A glutamate on a loop of the target, a DUF6894 domain-containing protein from Devosia, lies among several side chains of the starting nanobody. The site extends along that loop to a neighboring strand and helix.

Target sequence: MPRYFFHVVNGEFLPDAEGMEIDALDRVKAEAIRVAGEMIRDQGFKLWQTGRYDMYVVDEQNRTQLKLSFEAEDLTGELSGEPDTAMKGTG

Starting nanobody: QLQLVESGGGLVQAGGSLRLSCTASGSIYNAGWFRQGPGKEREFVASISWSSGSTYYVDSVKGRFTISRDNAKNTLYLQMNSLKSEDTAVYYCAAAPTAAAGYYNHWGKGTRVTVSS

Predicted structure:
Amino acid sequence: MPRYFFHVVNGEFLPDAEGMEIDALDRVKAEAIRVAGEMIRDQGFKLWQTGRYDMYVVDEQNRTQLKLSFEAEDLTGELSGEPDTAMKGTG
Amino acid sequence: QLQLVESGGGLVQAGGSLRLSCTASGSIYNAGWFRQGPGKEREFVASISWSSGSTYYVDSVKGRFTISRDNAKNTLYLQMNSLKSEDTAVYYCAAAPTAAAGYYNHWGKGTRVTVSS
Repeated sequence: MPRYFFHVVNGEFLPDAEGMEIDALDRVKAEAIRVAGEMIRDQGFKLWQTGRYDMYVVDEQNRTQLKLSFEAEDLTGELSGEPDTAMKGTG
Repeated sequence: QLQLVESGGGLVQAGGSLRLSCTASGSIYNAGWFRQGPGKEREFVASISWSSGSTYYVDSVKGRFTISRDNAKNTLYLQMNSLKSEDTAVYYCAAAPTAAAGYYNHWGKGTRVTVSS
């Protein structure tokens, strides 16, 4: 049964040394989503600080099969559709 | 509730050796060592699969550092040989109690390693 490794980069490299045996690509994708969601939830504010979470799903031949990415950008300092009053306190 | 406690840090001259230990209070799935040098971001050093013993190392420590585990003592080790000044950092033990609970979601408080020339 194929084994896949779910490595993460979110400001730092977080390798998966254990891996998981999964026999269908759709189930690999589901597992990637589940693990990434749990990690992002558990790491709290970190995604706002790093701006980017990347998961690389790698096979036993060290070939990247899937990449799952999340981005966060804090736009509170920009006035994209916001009233100017939201920014008056900074000056 | 997984608790991780590091020990073994200290002051050592370049070329010397230290052995770090990390005792875990519960089940481990992935385990590893990370380090944070002065003014630097935390970086990966080494990791080990608890079930298979398979390892990863950052390139800068390959051939000099060895990660290992002792299942009976529920303890993770890092043998650090041929230490260099750039190895100076606080070393953190990290672990995941299950693959599904998010990787490295438990962290120790760290143990300081200072390598002097």

All structures and binding effects here are computed, not measured, and may be mistaken. Numbering runs sequentially along each chain and follows no antibody scheme.

The glutamate is target E18, met by nanobody Y29, N30, S49 and S51. Each candidate makes substitutions in the baseline, the best nanobody so far, mostly in or near its binding loops, CDR1 to CDR3.

## Positions 54 and 104

Nanobody S54 in CDR2 grazes target A17, while Y104 in CDR3 rests on target L14 and P15 and hydrogen-bonds to the P15 backbone. What do S54W and Y104F do?

The modelled interaction gets much weaker, and no reliable binding pose emerges. Losing the tyrosine hydroxyl or adding a bulky tryptophan could be responsible.

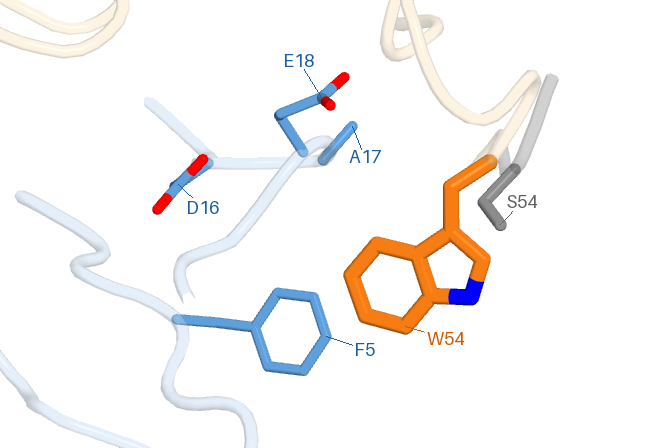
S54W is overlaid on the baseline pose, with the old side chain gray, the new one orange, and target F5, D16, A17 and E18 blue. Only one of the repeated predictions is pictured each time, with dashes for its possible hydrogen bonds; some don't hold up in repeat predictions, and the text doesn't count them.

## Positions 103 and 104

Beside nanobody Y104 and its contacts with the target loop, Y103 leans on helix residue M39 of the target. Can Y103M and Y104V stand in for the two rings?

This candidate is a far poorer predicted binder. It cannot be placed with confidence, perhaps because hydrophobic character alone does not replace the tyrosines' shape and hydrogen bonding.

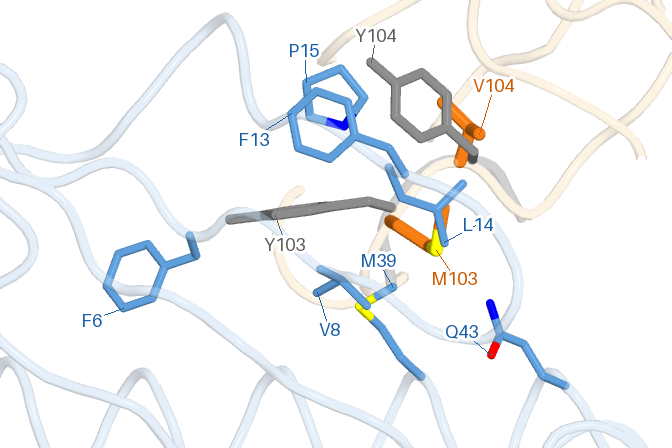
Y103M and Y104V are overlaid on the baseline pose near target L14, P15 and M39.

## Positions 56 and 104

Nanobody Y56, just past CDR2, hydrogen-bonds to target H7 and lies against H7, P15 and A17. Nanobody Y104 meets the same proline. How do Y56R and Y104R fare?

They are computed to be strongly unfavorable, leaving the pose uncertain. Flexible, charged arginines probably cover a proline less well than aromatic rings do.

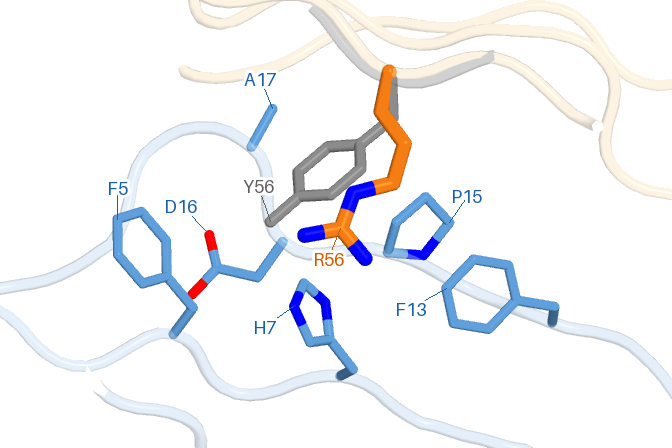
Y56R is superimposed on the baseline pose beside target H7, P15 and A17.

## Positions 50 and 56

Nanobody W50 in CDR2 only brushes target E18. What if W50H accompanies Y56Q, which replaces the ring against target H7 and P15?

The pair is expected to hurt greatly. There is no dependable pose to inspect, but glutamine, though able to hydrogen-bond, may lack the flat surface this patch suits.

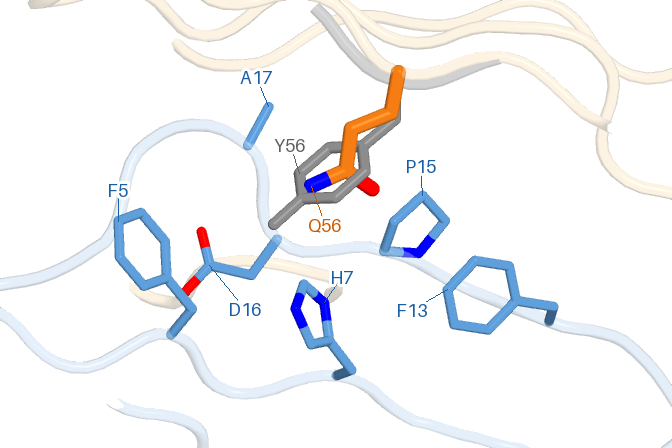
Y56Q is laid onto the baseline pose near target H7, P15 and A17.

## Positions 29 and 30

In CDR1, Y29 touches target E18, and N30 hydrogen-bonds to target D16 and the backbone of A17 and E18. What follows from Y29F and N30L?

Predicted binding is much weaker, with no trustworthy pose. Leucine resembles asparagine in size but cannot make its side-chain hydrogen bonds, a plausible cause that this pair does not isolate.

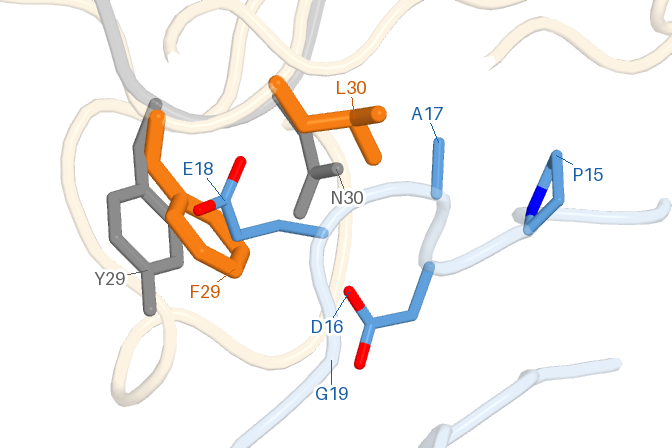
N30L and Y29F are overlaid on the baseline pose along target D16, A17 and E18.

## Positions 47 and 49

Near the start of CDR2, S47 skims target P15 and A17, while S49 contacts target A17 and hydrogen-bonds to E18. How does the site receive S47K and S49F?

The computed effect is highly unfavorable, and the pose is unresolved. Larger side chains may crowd the target loop. The starting nanobody remains the baseline.

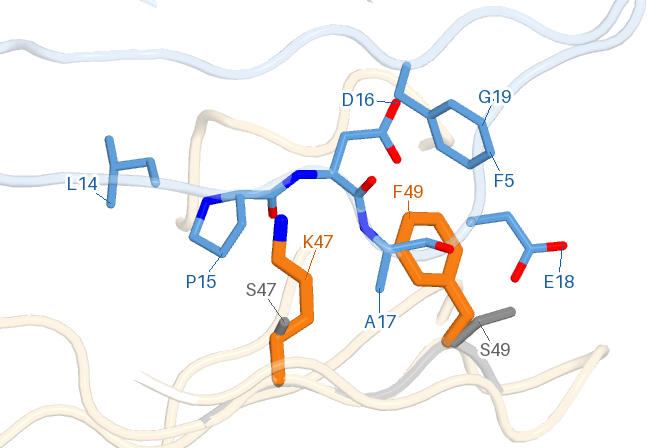
S49F and S47K are superimposed on the baseline pose by target P15, A17 and E18.

## Positions 100 and 102

In CDR3, A100 and G102 make only glancing contact with target R34 and M39, respectively. What comes of A100G and G102P?

The modelled interaction gets stronger, and both substitutions enter the baseline. Nanobody P102 nestles against target F6, V8, L14, P15 and D16, and nanobody A101 gains contact with target V35. Proline probably fills a largely hydrophobic hollow, although the new glycine may also help the loop settle.

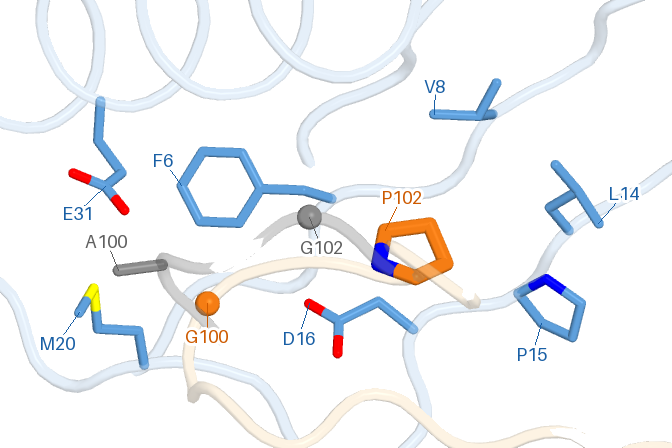
G102P and A100G appear near target F6, V8, L14, P15 and D16, with the old binder laid onto the new pose.

## Positions 100 and 103

Nanobody G100 lightly touches a patch including target F6, M20, E31 and V35. Nanobody Y103 now lies along target E38, M39 and D42, hydrogen-bonding to D42. Do G100P and Y103L help or hurt?

Together they are expected to hurt. The proline sits more fully on that patch, but leucine loses target E38 and the bond to D42, and nanobody W50 loses a backbone hydrogen bond to target E18. In this setting the losses may outweigh the added packing, though neither substitution can be blamed alone.

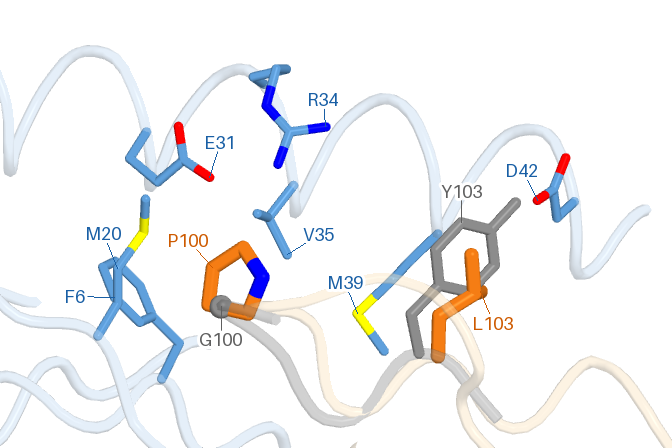
G100P and Y103L are shown with target F6, M20, V35, M39 and D42.

## Positions 102 and 103

Nanobody P102 spans the target's strand and loop, while Y103 holds the helix. What happens when P102A is paired with Y103L?

The result is a poorer predicted binder. Alanine merely grazes target P15 and D16, and leucine meets V35 and M39 with no bond to D42. Emptying the space beside target F6 and V8 is a likely cost.

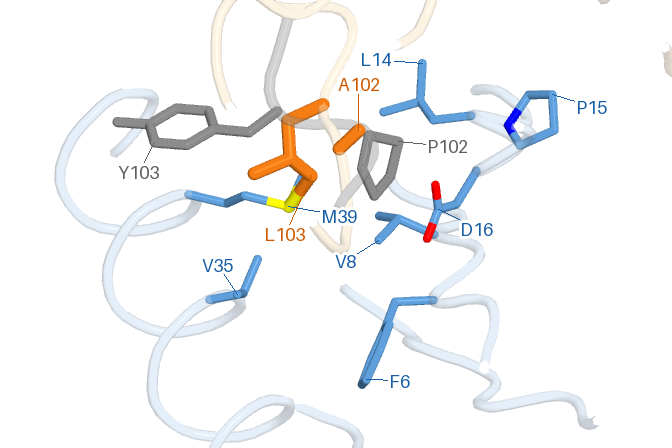
P102A and Y103L are shown with target F6, V8, P15, V35 and M39.

## Positions 49 and 54

Nanobody S49 contacts target A17 and hydrogen-bonds to E18, whereas nanobody S54 hardly reaches target A17. Where do S49G and S54R lead?

They are computed to be favorable, and both are carried forward. Nanobody R54 lies against target F5. Nanobody positions 49 and 51 each give up a hydrogen bond to target E18, but S52 takes up bonding to it, and Y29 bonds to the target G19 backbone. The gain may come from arginine's reach, a rearranged CDR2, or both.

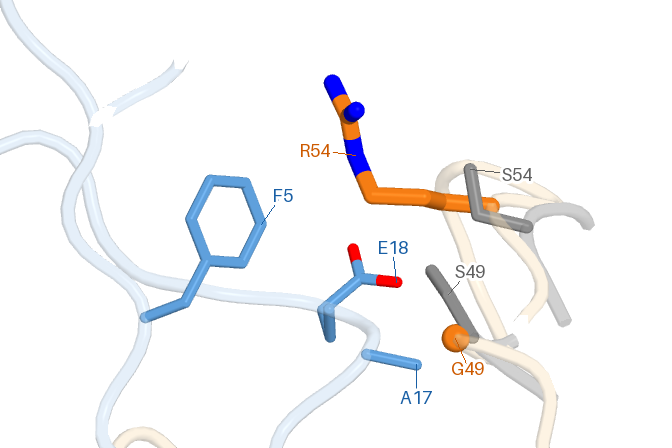
S49G and S54R are shown with target F5, A17 and E18.

## Positions 29 and 52

Nanobody Y29 touches target E18 and bonds to G19, while nanobody S52 holds target E18 through both backbone and side chain. What is the effect of Y29I and S52R?

Predicted binding is about the same, so the baseline stays. Isoleucine still touches target E18. Arginine forms salt bridges with target E21 and E60, but gives up the serine's bonds and approaches the positive target R3. These gains and costs may cancel.

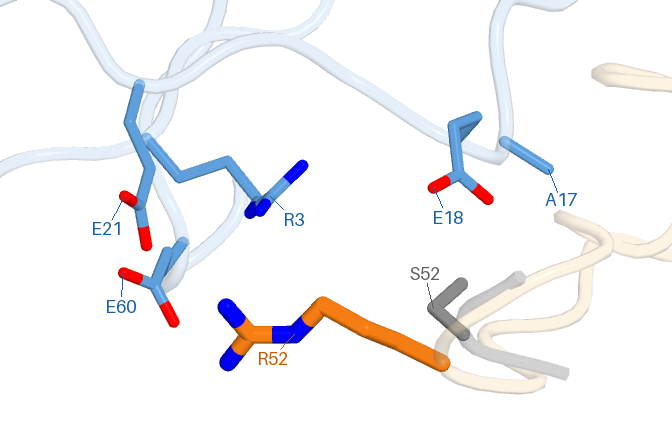
S52R is shown among target R3, E18, E21 and E60.

## Positions 29 and 100

Nanobody Y29 still meets target E18 and G19, and nanobody G100 sits loosely over target F6, M20, E31 and V35. How about Y29A with G100P?

This candidate is a better predicted binder and becomes the baseline. Proline fits against that patch, alanine retains contact with target E18, and nanobody N30 trades its bonds to target D16 and E18 for one to the P15 backbone. Added packing is a plausible reason, yet G100P was unfavorable alongside Y103L, so its partner appears to matter.

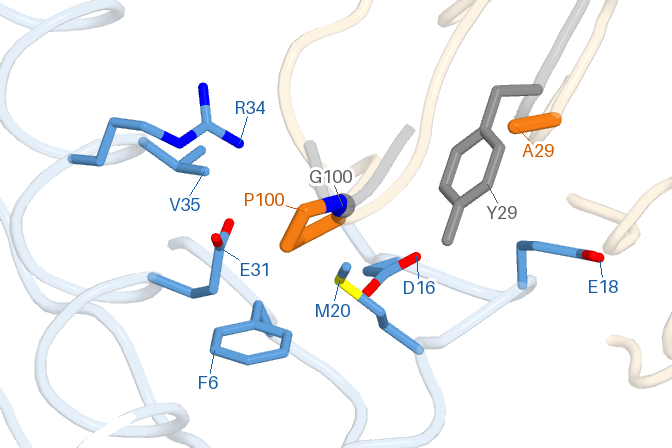
G100P and Y29A are shown with target F6, E18, M20, E31 and V35.

## Positions 49 and 102

Nanobody G49 skims target A17 and E18, and nanobody P102 now contacts target F6, V8, D16, V35 and M39. What if G49S and P102G restore the starting residues?

The modelled interaction gets far weaker. Serine recovers its hydrogen bond to target E18, but glycine makes only faint contacts. Together with the P102A candidate, this points to the proline's packing and rigidity, though neither tests it alone.

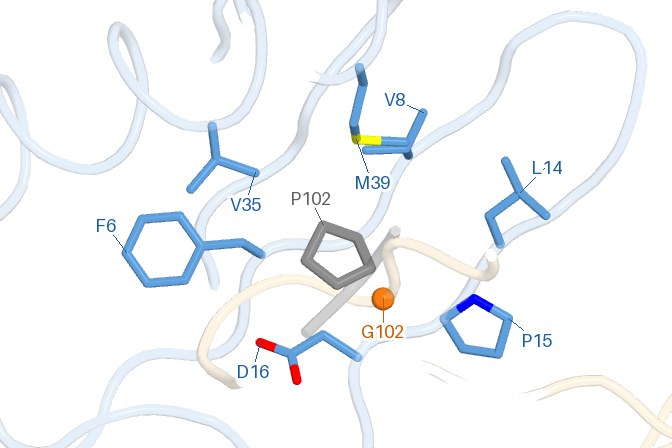
P102G is shown with target F6, V8, D16, V35 and M39.

## Positions 97 and 103

In CDR3, P97 has no consistent target contact, while Y103 spans target E38, M39 and D42. What do P97T and Y103L bring?

The computed effect is roughly neutral, and neither is kept. Threonine also finds no steady partner, and leucine touches only target M39. The contacts do not explain why this costs so little, but the bond to target D42 seems dispensable here.

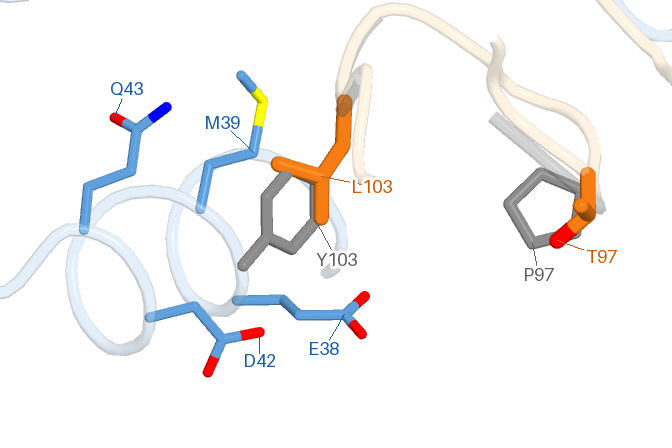
Y103L and P97T are shown with target E38, M39, D42 and Q43.

## Positions 47 and 103

Nanobody S47 lies at the edge of target P15 and A17. How does S47Y fare with Y103N, another replacement for the tyrosine on the target helix?

The pair is expected to hurt badly. The new tyrosine meets target P15 and asparagine keeps only M39, while nanobody A29 and S52 lose contacts with the target loop. Bulk at position 47 may displace that loop, and a small polar residue may cover the helix poorly.

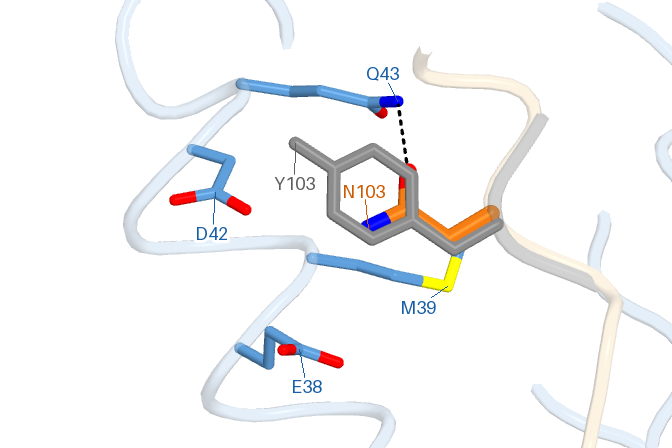
Y103N is shown beside target E38, M39, D42 and Q43.

## Positions 100 and 103 again

Nanobody P100 rests on target F6, M20, E31 and V35, and nanobody Y103 on target E38, M39 and D42. What do P100W and Y103M change?

They are computed to be unfavorable. Tryptophan reaches target R34 but leaves F6 and E31, and methionine loses E38 and the bond to D42. The large ring may be unable to sit where the compact proline does.

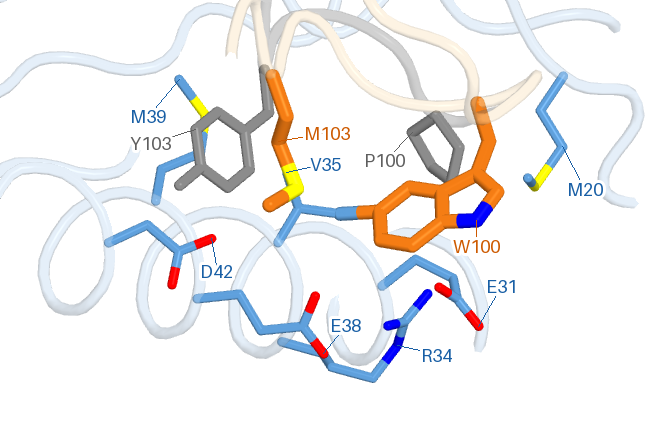
P100W and Y103M are shown with target M20, R34, V35, M39 and D42.

## Positions 29 and 101

Nanobody A29 touches target E18, and the backbone of nanobody A101 hydrogen-bonds to target D16. What do A29K and A101K do near these acidic residues?

The modelled interaction is essentially unchanged, and the baseline stands. Nanobody K101 keeps the backbone bond and adds a salt bridge to target E38, while K29 scarcely meets target E18. The new charge pair may only repay the cost of shedding water and of contacts lost elsewhere.

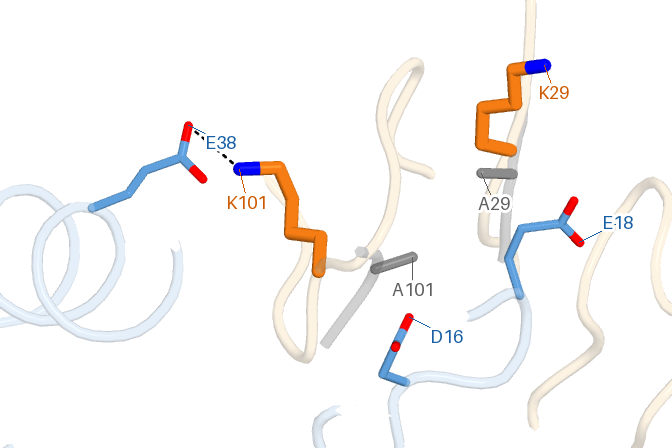
A101K and A29K are shown with target D16, E18 and E38.

## The resulting nanobody

The best design comes from the Y29A and G100P candidate. Relative to the start it carries Y29A, S49G, S54R, A100P and G102P, and it is a far better predicted binder with a confidently modelled interface.

Final sequence: QLQLVESGGGLVQAGGSLRLSCTASGSIANAGWFRQGPGKEREFVASIGWSSGRTYYVDSVKGRFTISRDNAKNTLYLQMNSLKSEDTAVYYCAAAPTAPAPYYNHWGKGTRVTVSS

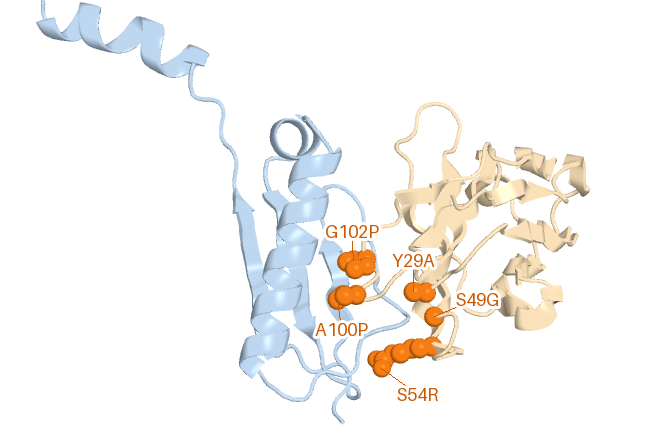
The final complex shows the target in pale blue and the nanobody in pale orange, with side chains that differ from the start as orange spheres.

The predictions favor compact, rigid residues at nanobody positions 100 and 102, where prolines cover target F6, V8, M20, V35 and M39. They favor keeping nanobody Y56 and Y104 around target P15, and small hydrogen-bonding side chains at nanobody N30, S51 and S52 along the target loop through E18. Nanobody F34 and F44, never varied, add aromatic packing on that loop. Glycine at 49 with arginine at 54 is favored as a pair. Position 29 accepts several side chains, and tyrosine is the safest choice at 103, although leucine is tolerated in one pairing.

Because every substitution comes with a partner, the cautions are inferences. The predictions argue against bulk at nanobody positions 47, 49 and 100, against shrinking P102, and against replacing N30, Y56 or Y104. The candidates that add salt bridges bring no net predicted gain, whereas each one carried forward adds close packing while retaining hydrogen bonds to the target loop.